Scientist: The target is a DUF3850 domain-containing protein from Enterococcus.

Target sequence: MESIFDEDTRKCDDCGCTQNNACVGGCYWITDNLCSSCLENKADHDLKIGPVYFEAVIQGLKNFEIRRNDRNFKVEDIVNLRELEKGMYTGRILTVEIIYITDFEQKEDYVVFGFAAILPNMN

Starting minibinder: QLDLDLTDDEYRAIMRILRAQIDALKAQGDKSAAEIAAIRRLMIMILYAHNRRERRRRREARRRHHQ

Folding the sequences together gives this model.
């Protein structure tokens, strides 16, 4: 019965990494055919976020961002939220999809967008 | 600060189960929105607890593979 566990066939379609030959620096699986590094590389935007706010997102307390729309944010855009602490990236990243956006009652050029985390979908 | 020590198989199984439950709840319509949100929050917590370790393990496995 050991053959099922010895036959891990997951391979990233974009970079070719496998379970035992991951990306430089490591990665994890989003689907059986997509690793976290390649999802991050496909994102439409990279945004910095402080540790307090990043933690609120992880805990489900915060599912939105208020930003100057200098990037033309749109529903279905993919965003990396990269944790930055005291000018240094901590290495924590959450990749999200914009599911709602509005400029109602915002300063000129600002938007509020709502998002949902892109969660692993593996067989 | 959740600390889970799941094998890869256990992690894949629990995440698959949680996603299937979300899919079933979506088929029931918007009346299940709060439950879907709670399950997604749990999946995010599990994701972060597990993937820090998984990233390290796979980085080490890559070094062995390239020897």

Colleague: Structures and outcomes alike come from computational prediction, not from an assay.

Scientist: What happens with Arg19 to Lys and Asn51 to Gln?

Colleague: The variant ranks about level with the parent sequence, which stays. In the binder's first helix, Lys19 loses arginine's hydrogen bonds to the backbone of target Leu119 and Pro120. In the second, the longer Gln51 gains one to target Tyr28. Loss and gain may cancel.

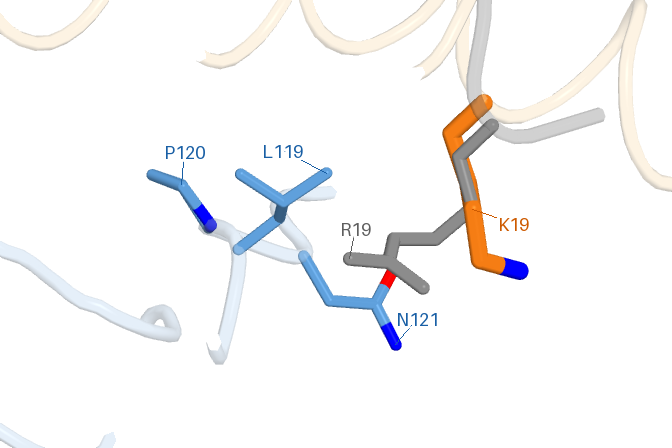
Arg19 to Lys near target Leu119, Pro120 and Asn121, with the old side chain gray, the new one orange and target residues blue. Throughout, dashed lines are the polar contacts of just the one model drawn; the text goes by what most predictions agree on, which may be fewer bonds.

Scientist: And Arg16 to Glu with Arg55 to Lys?

Colleague: Predicted binding is much weaker. Arg16 originally hydrogen-bonds to the backbone of target Asn123, while Arg55 lies against target Gly26, Cys27 and Tyr28. The variant has no reliable placement, so its contacts are unknown.

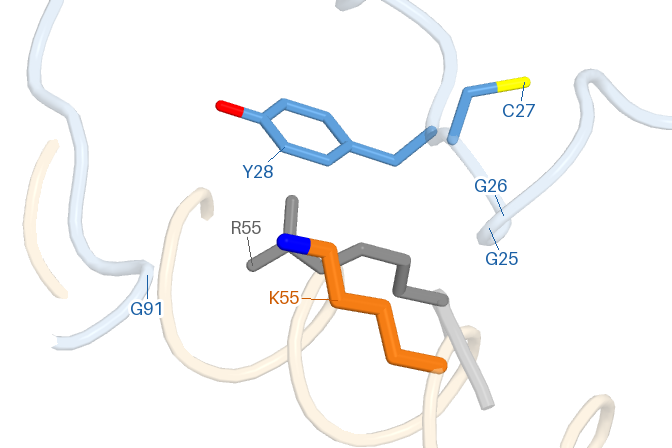
Arg55 to Lys, overlaid on the parent pose near target Gly26, Cys27 and Tyr28.

Scientist: What about Arg58 to Glu and Ala61 to Arg?

Colleague: That scores below the parent sequence, with an uncertain pose. Arg58, in the second helix, hydrogen-bonds to the backbone of target Thr18, Gln19 and Cys27, and Ala61 touches target Asn20. Glutamate cannot donate those bonds, though the added bulk at 61 could also matter.

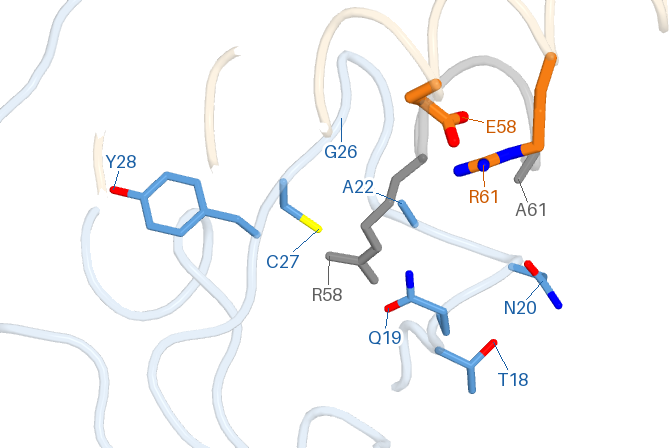
Arg58 to Glu and Ala61 to Arg, overlaid on the parent pose near target Thr18, Gln19, Asn20 and Cys27.

Scientist: Leu47 to Thr with Arg62 to Lys?

Colleague: It ranks far lower. Leu47 rests against target Tyr28 and Pro120, while Arg62 bonds to the backbone of target Asn20 and Ala22. Without a trustworthy model of the new complex, neither edit can be singled out.

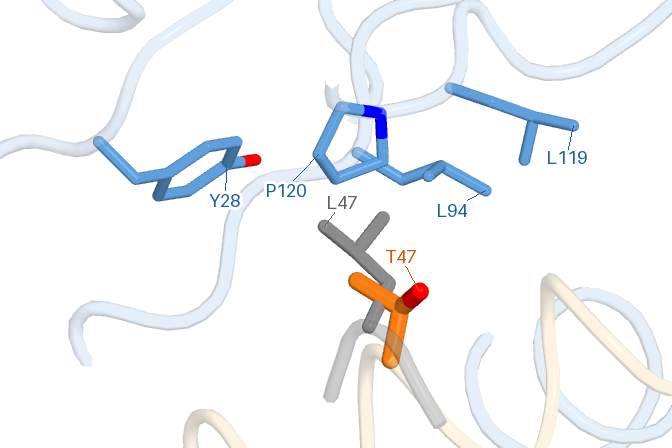
Leu47 to Thr near target Tyr28, Leu119 and Pro120.

Scientist: How do Arg41 to Gln and Tyr48 to Trp fare?

Colleague: They score far below the parent sequence and yield no dependable pose. Arg41 contacts target Gln59. Tyr48 nestles against target Phe54, Ile58 and Arg92, and bonds to the backbone of target Ile93 and Leu94. Tryptophan is larger and lacks the hydroxyl, so it may fit poorly, but that edit is not isolated.

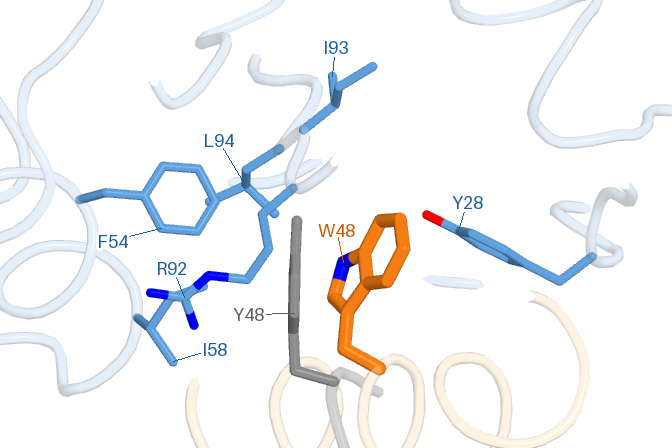
Tyr48 to Trp, overlaid on the parent pose near target Phe54, Ile58 and Arg92.

Scientist: And Asp9 to Ile with Arg58 to Trp?

Colleague: Predicted binding is weaker, and the placement is unclear. Binder Asp9 has no lasting target contact, so suspicion falls on position 58, where a rigid ring probably cannot reproduce arginine's several backbone bonds.

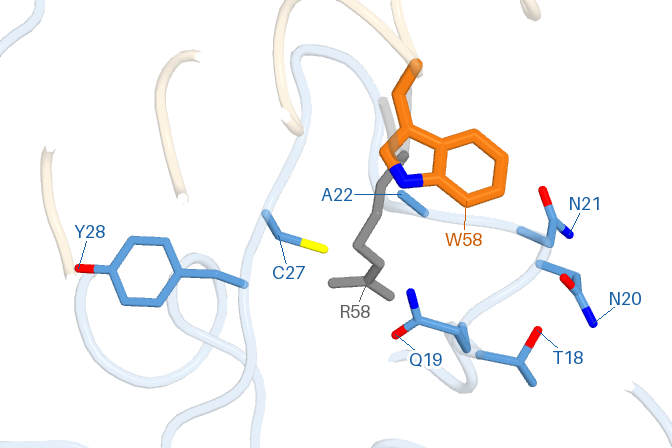
Arg58 to Trp near target Thr18, Gln19, Ala22 and Cys27.

Scientist: What comes of Tyr11 to Arg and Arg58 to His?

Colleague: A far lower ranking, again without a reliable pose. Tyr11, in the first helix, leans on target Met122. The pair replaces that aromatic ring with a charge and shortens the side chain at 58; either could hurt.

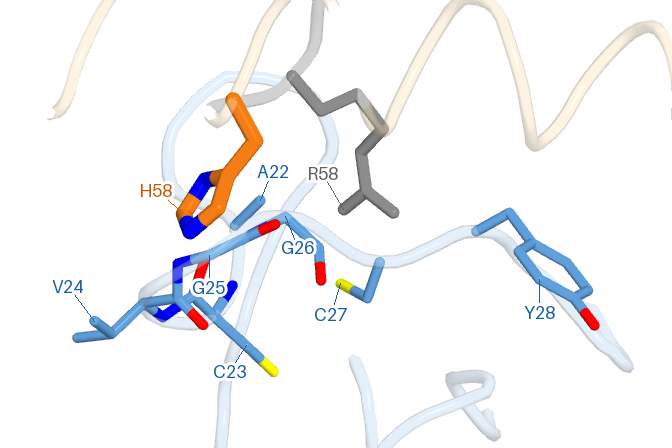
Arg58 to His, overlaid on the parent pose near target Ala22, Gly26 and Cys27.

Scientist: Arg55 to Trp with Arg62 to Tyr?

Colleague: Predicted binding is essentially unchanged, so the parent sequence stays. The binder shifts, however. Trp55 touches target Tyr28 and Arg92, Tyr62 leaves the loop around target Ala22 for target Tyr89, and binder Arg58 gains a salt bridge to target Glu40. The new contacts seem to compensate for the old.

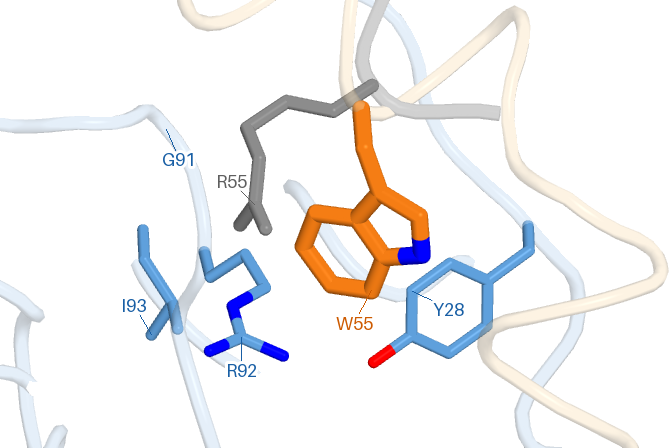
Arg55 to Trp near target Tyr28 and Arg92, with the old binder overlaid on the new pose.

Scientist: What about Asp8 to Glu and Arg16 to Glu?

Colleague: The variant scores about the same and is not kept. Binder Glu8 retains the salt bridge to target Arg10 and no longer sits close to the like-charged target Asp8. Glu16 loses the bond to target Asn123 and only grazes target Met122. Since Glu16 is tolerated here, Lys55 is the likelier cause of the earlier drop.

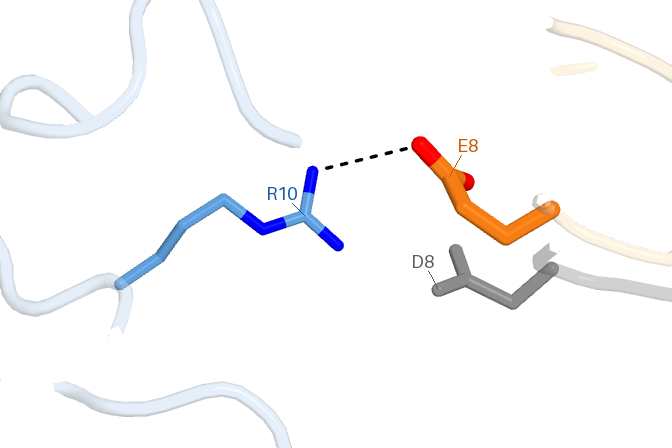
Asp8 to Glu beside target Arg10.

Scientist: And Leu47 to Ser with Asn51 to Gln?

Colleague: Predicted binding is much stronger, and this becomes the parent sequence. Ser47 gives up leucine's packing and just brushes target residues 118 to 120. Gln51 hydrogen-bonds to target Tyr28 and now also touches target Pro120, whose backbone gains a bond from binder Tyr11.

Gln51 brought no net gain alongside Lys19, so serine may make room for the helices to settle differently. Serine is never tried alone, though, and the drop with Thr47 and Lys62 cautions that smaller need not mean better.

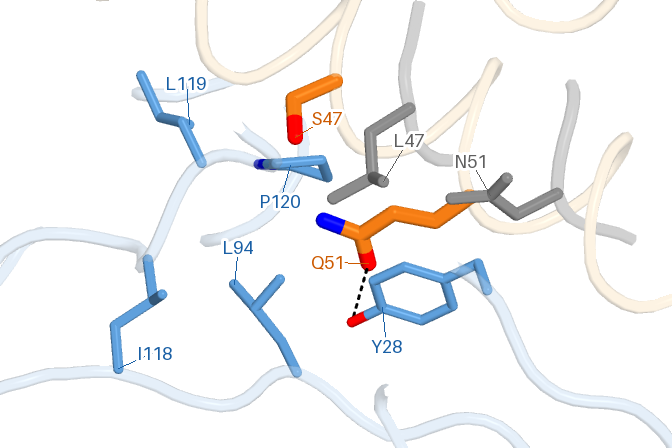
Leu47 to Ser and Asn51 to Gln near target Tyr28, Leu119 and Pro120.

Scientist: From there, what do Glu54 to Lys and Arg58 to Ile do?

Colleague: They rank far lower, with no convincing pose. Glu54 lies against target Tyr28, and lysine reverses its charge. Isoleucine's side chain offers none of Arg58's hydrogen bonds. Both could contribute.

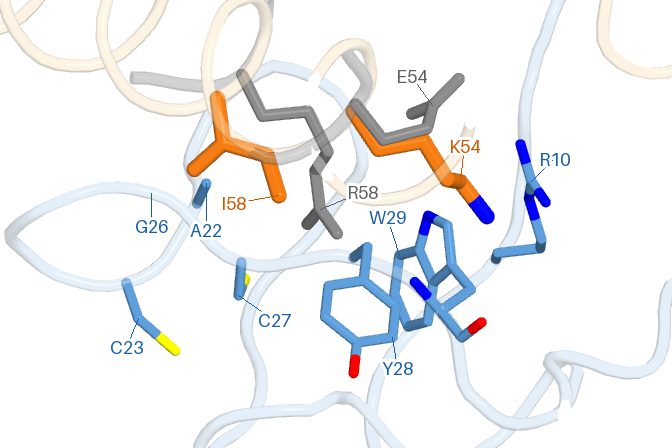
Glu54 to Lys and Arg58 to Ile, overlaid on the parent pose near target Cys27, Tyr28 and Trp29.

Scientist: Arg40 to Asn with Arg56 to Glu?

Colleague: This scores above the parent sequence and replaces it. Neither second-helix position holds a steady target contact, just before or after the edits. Binder Met43 gains contact with target Met122, while Arg58 loses its bonds to target Gln19 and Cys27. The contacts don't explain the improvement; trimming the positive charge of an arginine-rich helix is one possible reason.

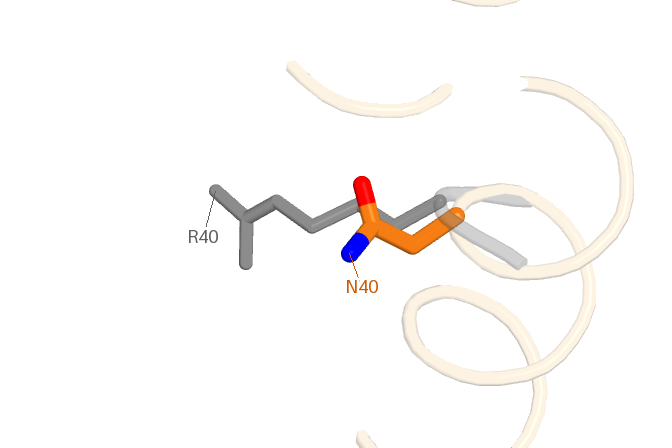
Arg40 to Asn, with no target residue near enough to draw.

Scientist: How about Ile44 to Leu and Arg58 to Gln?

Colleague: Predicted binding is far weaker. Leu44 keeps target Ile58 but loses target Gly60. Binder Gln58 touches only target Ala22, giving up the bond to target Thr18 and packing against target Gln19, Cys27 and Trp29. Binder Ala61 and His65 lose contacts too, suggesting that this end of the helix loosens.

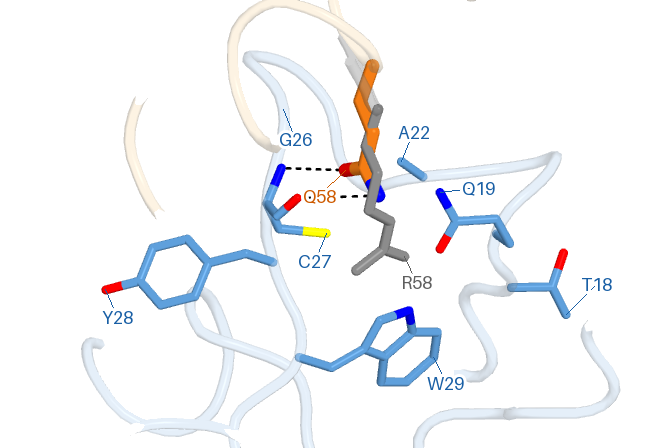
Arg58 to Gln near target Thr18, Gln19, Ala22, Cys27 and Trp29.

Scientist: And Arg58 to Leu with Arg62 to Gln?

Colleague: The pair falls far below the parent sequence. Leu58 still meets target Gln19, Ala22 and Cys27, but loses target Trp29 and the bond to target Thr18. Gln62 keeps the backbone bond to target Ala22 but loses target Val24. Hydrophobic packing alone seems a poor substitute for Arg58, although both edits shed contacts.

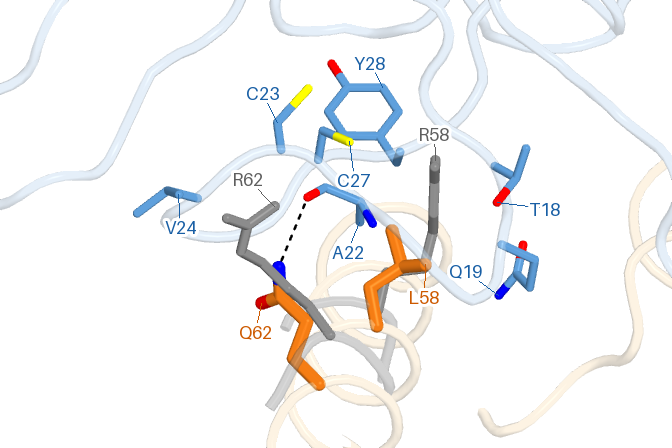
Arg58 to Leu and Arg62 to Gln near target Thr18, Gln19, Ala22, Val24 and Cys27.

Scientist: What happens with Gln1 to Asn and Met45 to Phe?

Colleague: It ranks lower. At the binder's N-terminus, Asn1 loses the hydrogen bond to target Arg92, perhaps because it is shorter. In the second helix, flexible Met45 rests on target Gln59, whereas the stiffer Phe45 only skims target Ile58. Either loss could matter.

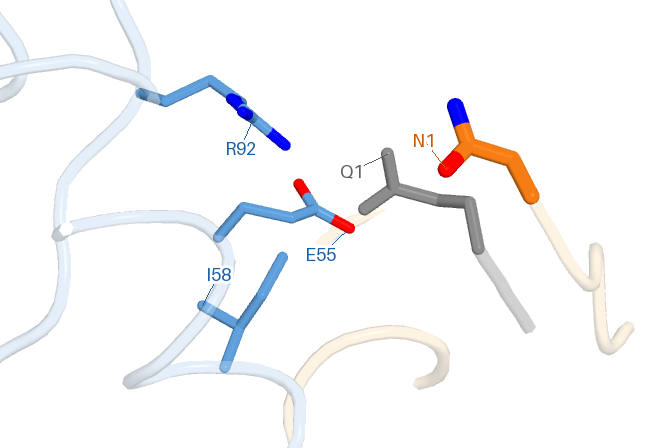
Gln1 to Asn near target Glu55, Ile58 and Arg92.

Scientist: And Ile17 to Leu with Arg19 to Lys?

Colleague: Predicted binding hardly moves, and the parent sequence stays. Binder position 17 has no steady target contact either way. Lys19 lies against target Met122 as arginine does, so either long side chain appears adequate, although binder Met43 loses its contact there.

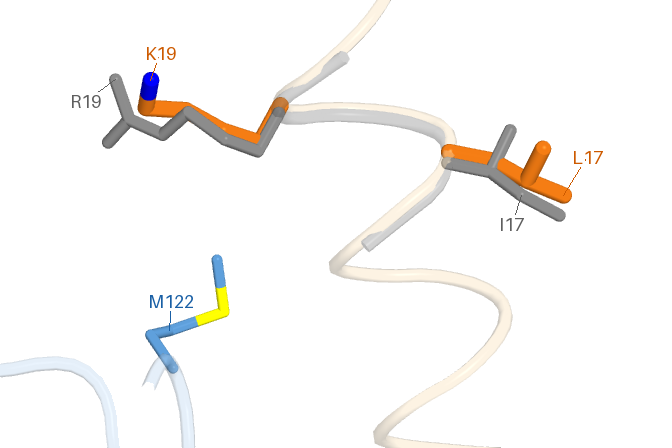
Ile17 to Leu and Arg19 to Lys, with target Met122.

Scientist: Which design is best overall?

Colleague: The one carrying Arg40 to Asn, Leu47 to Ser, Asn51 to Gln and Arg56 to Glu. It ranks far above the start, with a confidently predicted interface.

Final sequence: QLDLDLTDDEYRAIMRILRAQIDALKAQGDKSAAEIAAINRLMIMISYAHQRRERERRREARRRHHQ

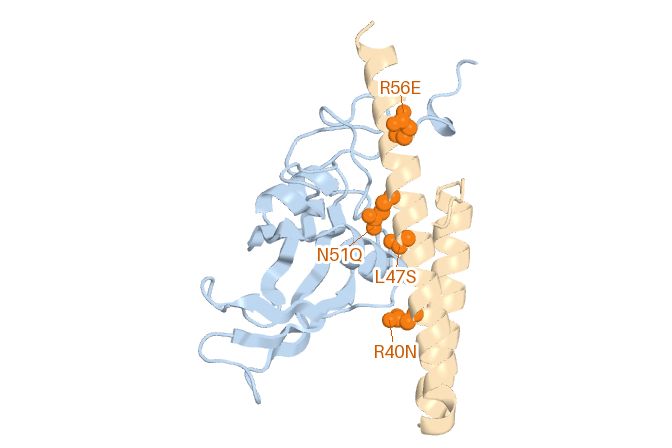
The final complex, with the target pale blue, the binder pale orange and changed side chains as orange spheres.

Scientist: So what does this target want from a binder?

Colleague: The predictions favor a long second helix that offers hydrogen-bond donors to exposed backbone in the target's loops, between residues 18 and 29. Binder Arg55, Arg58, Arg59 and Arg62 supply them. Arg58 has the best support: every variant replacing it ranks lower, though always with a second edit.

Mid-helix, they favor a small Ser47 paired with Gln51, which reaches target Tyr28 and Pro120. Hydrophobic Ile44 and aromatic Tyr48 cover target Ile58, with Tyr48 also meeting target Phe54 and Met45 meeting target Gln59. On the first helix, Tyr11 and Met15 provide nonpolar packing around target residues 119 to 122, and an acid at binder position 8 pairs with target Arg10.

Binder positions 16, 17 and 19 appear tolerant, and 40 and 56 do better with Asn and Glu than with two arginines. The predictions argue against replacing Arg58 and, less firmly because the edits come in pairs, against Lys55, Thr47 with Lys62, or bulkier rings at 45 and 48.